Stepwise mutation of a minibinder against a YunG family protein

The target was a YunG family protein from an unclassified Bradyrhizobium, and the sequence used may represent one domain of it.

Target sequence: MSFDPDDVERTLQKVWSPSTARQWTERNPAAGQCNVTSLLIHELFGGELLKTPLPAGDHFYNRIDGKRYDFTARQFEQPIAYVDLPASRTEAELGATSDQLAELRDAFRRGHPAS

Starting binder sequence: MTKEEAKEKALKIMEELAEELEDEEEGETVGLMQYMKINGKNVFGLAVLKNGKIVEMIFIFFDENGEYTLKRRKYDR

Here is the predicted structure of the unmutated complex.
Amino acid sequence: MSFDPDDVERTLQKVWSPSTARQWTERNPAAGQCNVTSLLIHELFGGELLKTPLPAGDHFYNRIDGKRYDFTARQFEQPIAYVDLPASRTEAELGATSDQLAELRDAFRRGHPAS
Amino acid sequence: MTKEEAKEKALKIMEELAEELEDEEEGETVGLMQYMKINGKNVFGLAVLKNGKIVEMIFIFFDENGEYTLKRRKYDR
């Protein structure tokens, strides 16, 4: 599967829900979604998991083909100061249930052009 | 308070914390890791490391007058 970040971002905006993270709101659909989103993107496209510590908790995102991709960056009102620390799948899973990840995976595959 | 003034104060807080850690035999160090602006406040993140891994983050929130608060986040291991 080829990685198209614009299509990925458009798909994610449509499929994030309270079932993928409880913090979801209509005005901030990316809220709370960084754990499940980074895990799904890593599962689908490979690459590396990254994290940046923040006062509210670690923020997870991806590096694919050497480039940073933070699909949940819009949840923040102001830009964050990325540190790009390596992250493990186990760390990201601490903030995501298997049900939340399965819901996002299924919804993404139904909504993504290449699925 | 300017970012540079807040940074100087954050480094002094870091040095005090480093002295406390040196009194323990656990091999922990502390370093200034990041700066950010949150709701108009200068915020500095200090990382406490052990064996190359972060075991705690300490966030210092400065107000306009140079007063500050701390938020500490420990990592379970």

All structures and binding effects described here are model predictions, so experiments might show something different.

The first step combined K37E and I38S in the binder's first strand, and computed binding fell sharply. Binder Ile38 had rested against target Pro55, while Lys37 had only grazed target Gln78. The variant could not be placed on the target with confidence. Replacing a hydrophobic side chain with a small polar one may have weakened packing around the proline, but the charge reversal could also have contributed. The starting design remained the baseline.

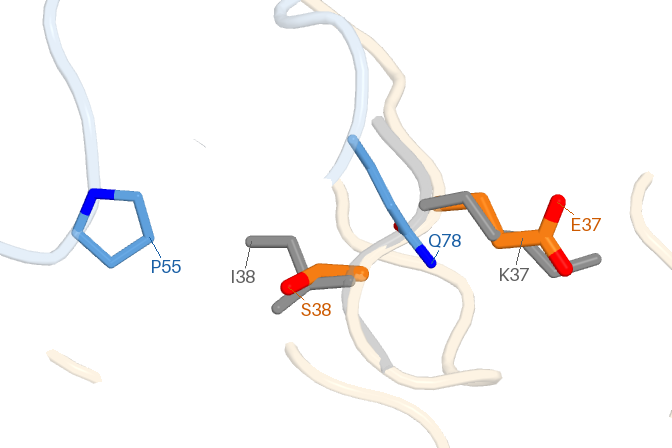
K37E and I38S near target Pro55 and Gln78, with the variant laid onto the earlier pose, old side chains in gray, new ones in orange and target residues in blue. In every panel, a dashed line is a polar contact in that particular model; the description keeps to bonds found in a majority of the models.

The next step, F59V in the third strand, was disfavored by the calculation. Binder Phe59 had spanned target Pro53, Leu54 and Pro55, whereas valine reached only Pro55. Binder Gln34 traded its hydrogen bond to the target's Pro53 backbone for one to Ala81, and binder Met33 and Ile38 lost their packing. Valine was probably too small to cover this nonpolar loop and strand edge, and it was not kept.

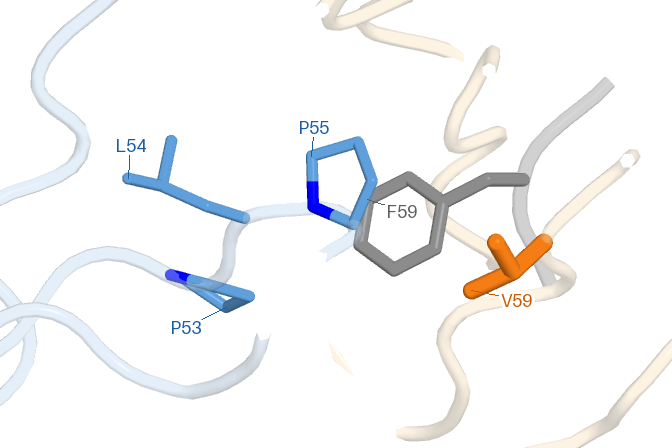
F59V beside target Pro53, Leu54 and Pro55.

Y35I, in the first strand, lowered computed binding and was discarded. Binder Tyr35 had made only marginal contact with target Ala81, and the isoleucine variant had no reliable bound arrangement. So slight a contact did not explain the loss, although the tyrosine may have supported the binder's own fold.

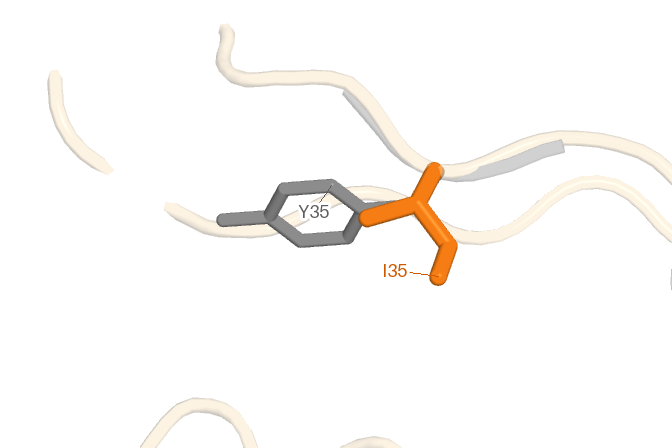
Y35I, with the variant laid onto the earlier pose and no target residue close enough to be drawn.

Computed binding also went down with I54T in the third strand. Binder Ile54 had lain at the fringe of target Leu85, and threonine contacted target Val83 instead. Contacts shifted elsewhere too: binder Met33 left Val83, and Gln34 moved its hydrogen bond from the target's Pro53 backbone to Ala81. A smaller, more polar residue may have suited this hydrophobic patch less well, so isoleucine stayed.

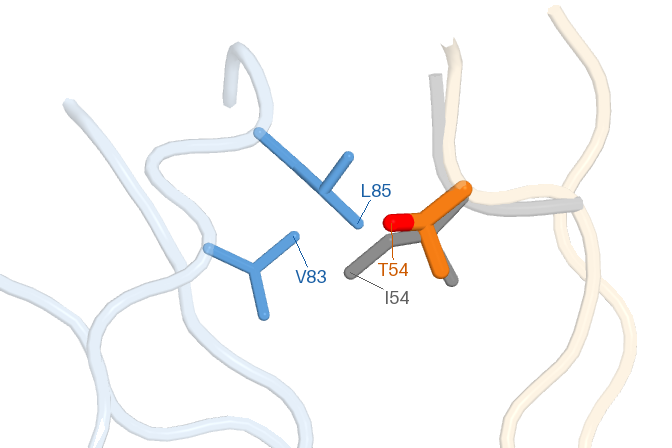
I54T with target Val83 and Leu85, the old binder laid onto the new pose.

N51P, in a binder loop, left computed binding essentially unchanged. Neither asparagine nor proline made a persistent contact with the target. The loop apparently tolerated proline's restricted backbone without benefiting from it, and the mutation was not adopted.

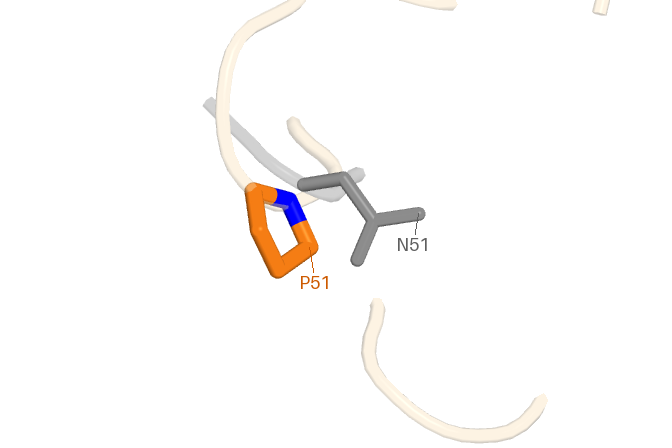
N51P, with the old binder laid onto the new pose and no target residue close enough to be drawn.

M57V, in the third strand, was strongly favored by the calculation and became the baseline. Valine lay against target Pro53, as methionine had. Binder Met33 now also reached Pro53, and Gln34 and Arg73 gained hydrogen bonds to the target backbone at Ala81 and Pro55, respectively, although Lys71 and Arg73 stopped packing against Pro55. The shorter side chain may have let its neighbors settle differently in this background, so the gain need not have reflected a general preference for valine.

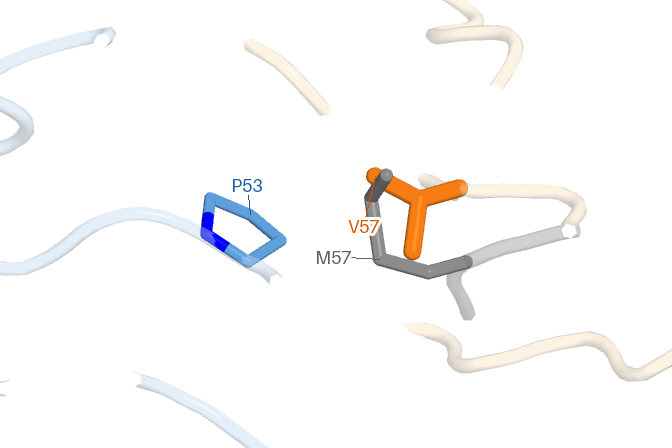
M57V against target Pro53.

The following step paired M14K with F61Y and made little difference to computed binding. Position 14, in the binder's first helix, stayed clear of the target with either residue. Binder Tyr61 preserved the phenylalanine's packing on target Pro55 and added a hydrogen bond to its backbone. The extra bond brought no net gain in this pair, and neither mutation was carried forward.

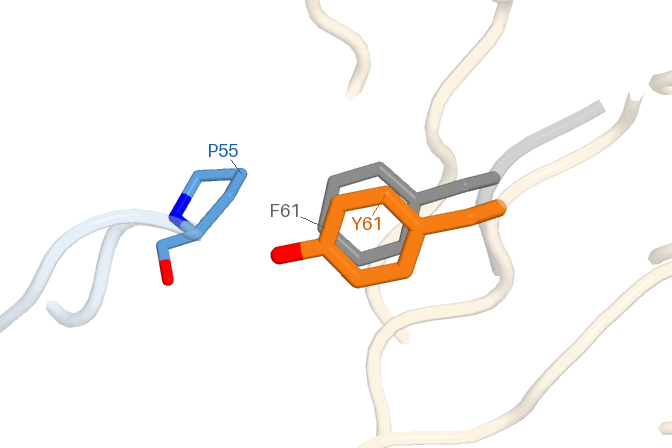
F61Y next to target Pro55.

With I54Y and F59L together, computed binding dropped steeply. Binder Ile54 had been touching target Leu85, and Phe59 had covered target Pro53, Leu54 and Pro55, but no dependable complex was predicted for the variant. Losing the ring at position 59 was a plausible cause, given the result with valine, though a bulky tyrosine at 54 might also have interfered. Both were rejected.

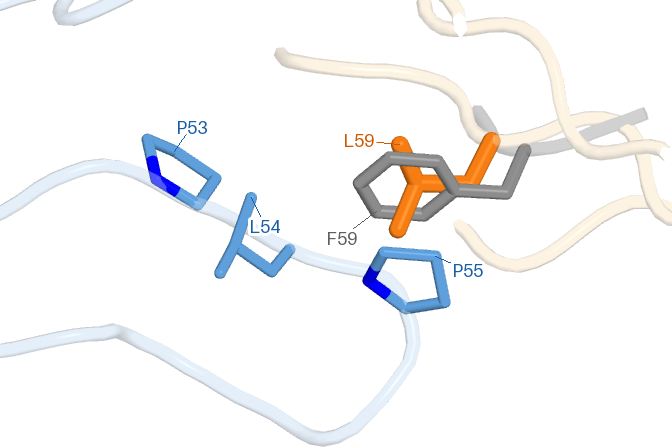
F59L with target Pro53, Leu54 and Pro55.

Q34E, in the first strand, was heavily disfavored by the calculation. Binder Gln34 had packed against target Leu54 and Ala81 and formed a hydrogen bond to the Ala81 backbone. With glutamate, the binding mode became uncertain. Glutamate has almost the same shape, but it is charged and cannot donate a hydrogen bond to a backbone carbonyl, which probably made it a poor fit. Glutamine was retained.

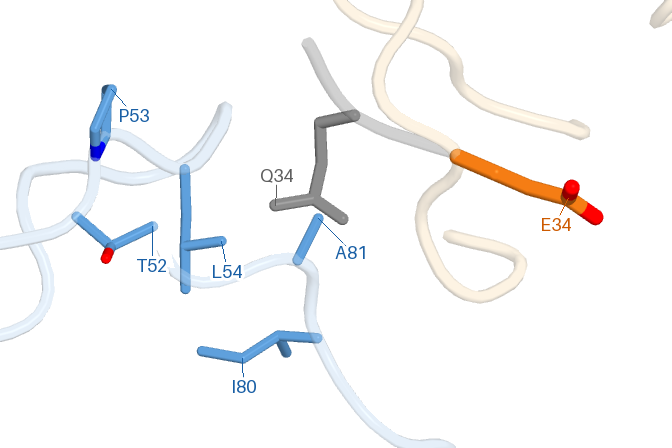
Q34E among target Thr52, Pro53, Leu54, Ile80 and Ala81.

F59W raised computed binding and was taken into the baseline. Tryptophan covered the same target residues as phenylalanine, Pro53, Leu54 and Pro55, and the only change elsewhere was that binder Arg73 no longer packed on target Gly57. Proline rings stack well against aromatic faces, and the broader indole probably covered this stretch more completely.

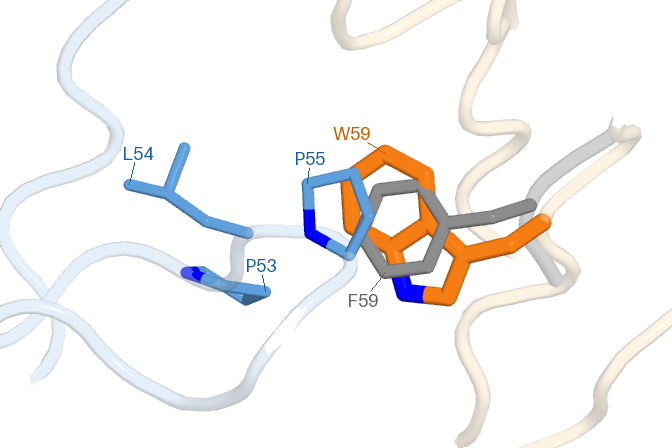
F59W over target Pro53, Leu54 and Pro55.

The combination of V30L and V57M was favored by the calculation, and both entered the baseline. Binder position 30, in the first strand, had no lasting target contact before or after, and the restored Met57 stayed on target Pro53. Binder Gln34 now hydrogen-bonded to the target backbone at Pro53 as well as Ala81 and shifted its packing from Leu54 to Val83. Binder Lys71 regained target Pro55, while Met33 lost Pro53 and Met36 lost Pro55. The two mutations could not be credited separately, but the best residue at 57 may have depended on its surroundings, which now included Leu30 and Trp59.

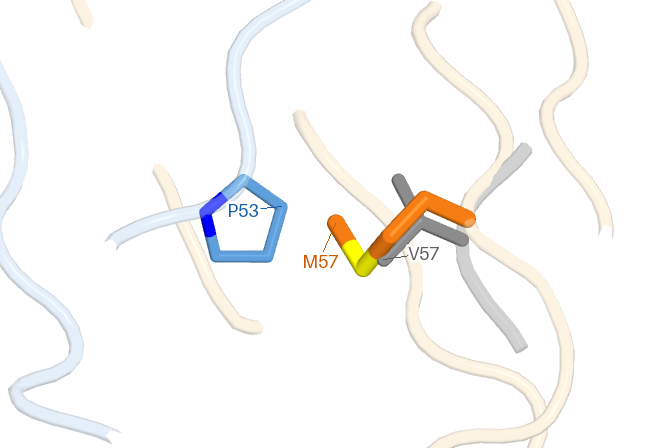
V57M at target Pro53.

M36W, in the first strand, brought a large fall in computed binding and was dropped. Binder Met36 had rested on target Leu54, whereas tryptophan contacted Pro55 and Ala81. Binder Ile38 lost its packing on target Pro55, and Arg73 lost its hydrogen bond to that residue's backbone. The rigid indole probably crowded a space that flexible methionine could fit.

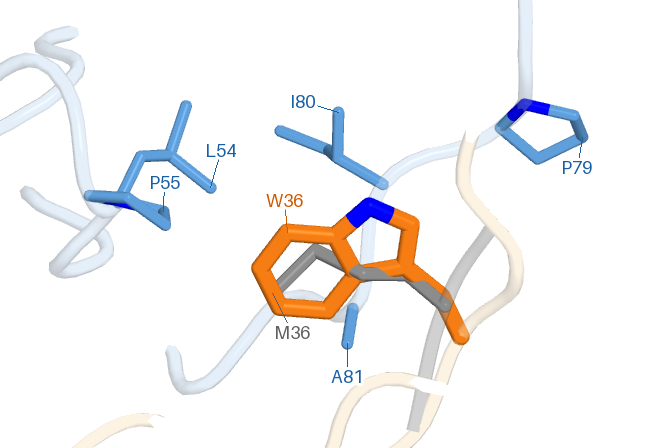
M36W with target Leu54, Pro55, Pro79, Ile80 and Ala81.

F61Y, made alone on this baseline, was strongly disfavored by the calculation. Binder Phe61 had packed against target Pro55, but tyrosine scarcely reached it, and the hydrogen bond seen earlier was absent. The same mutation had been tolerated alongside M14K, before positions 30, 57 and 59 changed, so room for the hydroxyl may have depended on the background. Phenylalanine stayed.

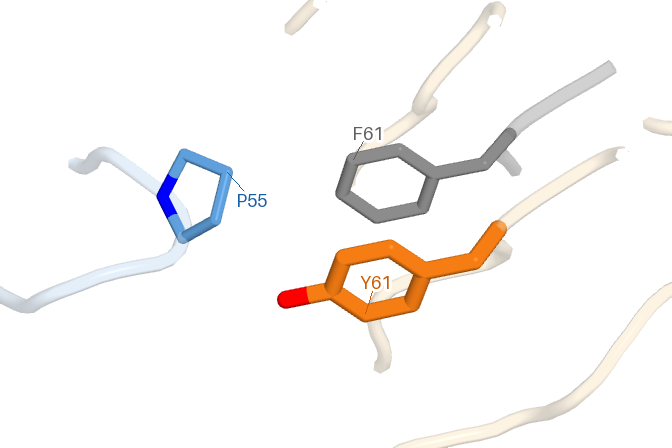
F61Y beside target Pro55.

Computed binding went down markedly with Q34K. Binder Gln34 had bridged the target backbone at Pro53 and Ala81 and packed against Ala81 and Val83. Lysine kept only the packing on Ala81, and a new contact between binder Tyr75 and target Pro53 did not compensate. Since both charges had now been disfavored here, the site appeared to need the neutral amide, and the baseline was unchanged.

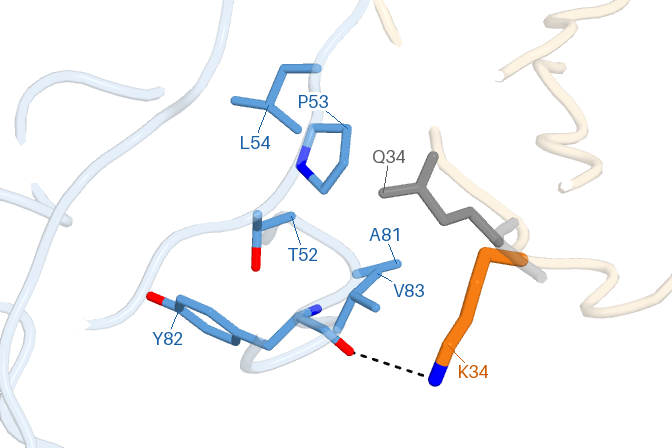
Q34K among target Thr52, Pro53, Leu54, Ala81, Tyr82 and Val83.

A step joining K37E and M57F reduced computed binding. Binder Lys37 had lain along target Gln78, which glutamate only brushed, while Phe57 remained on target Pro53. Either the weakened contact or the stiffer, bulkier ring could have been responsible. K37E had appeared in two disfavored pairs but was never tested alone. Neither mutation was kept.

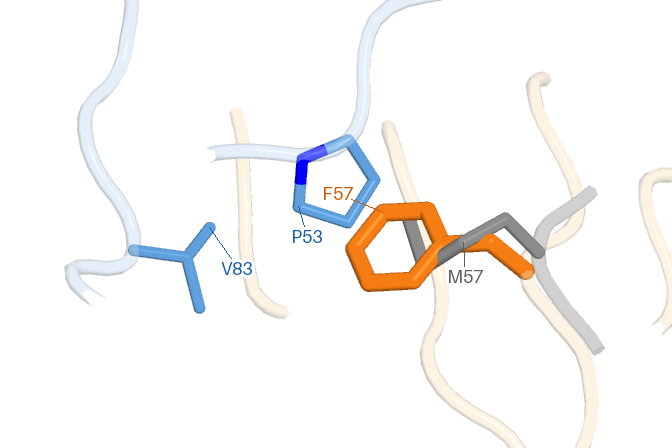
M57F near target Pro53 and Val83.

Y75A, in the fourth strand, had no appreciable effect on computed binding. Binder Tyr75 had packed against target Asp58 and hydrogen-bonded to it, and alanine did neither. These contacts seemed dispensable, perhaps because binder Arg73 still formed a salt bridge with the same aspartate. With nothing gained, the baseline kept tyrosine.

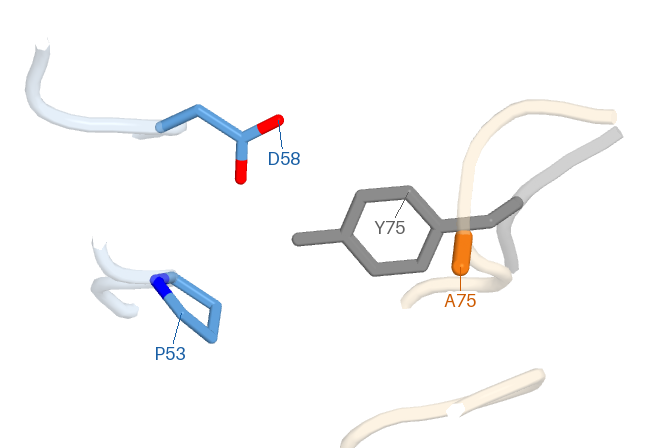
Y75A with target Pro53 and Asp58.

M33L together with W59F was sharply disfavored by the calculation and was not adopted. Binder Leu33 kept methionine's contact with target Val83 and added Pro53, and Phe59 still spanned target Pro53, Leu54 and Pro55. Binder Met36 gained Pro55, but Gln34 lost its packing on target Ala81 and Arg73 its hydrogen bond to the Pro55 backbone. Giving up the indole probably contributed, in line with the earlier gain from F59W, although the share due to M33L was unknown.

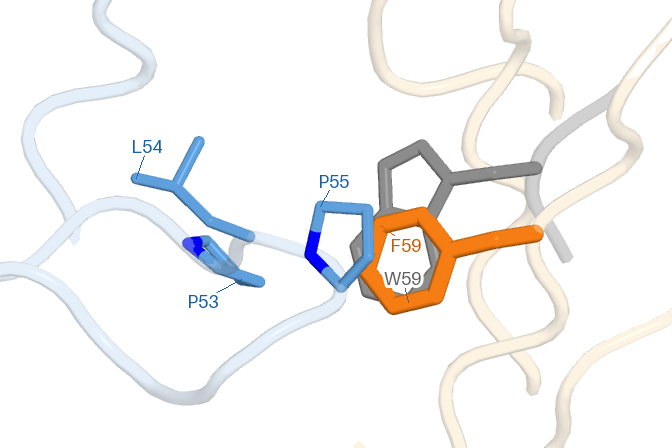
W59F over target Pro53, Leu54 and Pro55.

The best design overall was the baseline reached with V30L and V57M. It differed from the start only by V30L and F59W, since position 57 had returned to methionine. Its computed binding was far above that of the starting design, and its interface was predicted with confidence.

Final binder sequence: MTKEEAKEKALKIMEELAEELEDEEEGETLGLMQYMKINGKNVFGLAVLKNGKIVEMIWIFFDENGEYTLKRRKYDR

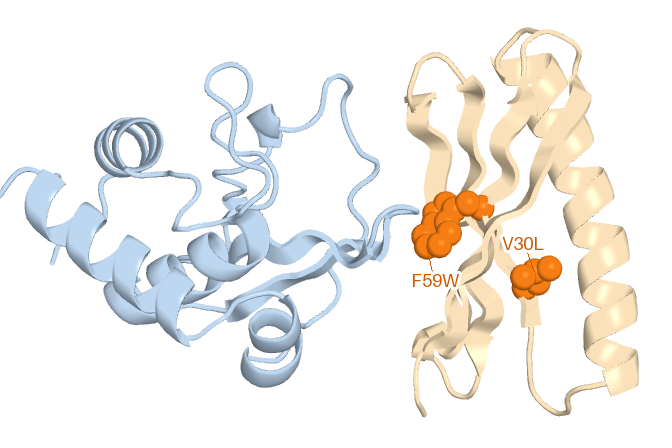
The whole final complex, with the target in pale blue, the binder in pale orange and the side chains that differ from the start as orange spheres.

Overall, the predictions favored a binder sheet that covered target Pro53, Leu54 and Pro55 with well-fitted nonpolar side chains. Binder position 59 called for a large aromatic, preferably tryptophan, flanked by Met36, Ile38 and Phe61. Position 57 accepted methionine or valine depending on the background, and Leu30 accompanied a gain without contacting the target. Met33 and Ile54 met the hydrophobic patch at target Val83 and Leu85. Among polar residues, the calculation favored neutral glutamine at binder position 34, bridging the target backbone at Pro53 and Ala81. Binder Lys71 and Arg73 also bonded to the target backbone, and Arg73 paired with Asp58, but neither was mutated, while Tyr75 appeared expendable. The predictions argued against a charge at binder position 34, a smaller residue at 59, tryptophan at 36, isoleucine at 35, threonine at 54 and, in the final background, tyrosine at 61.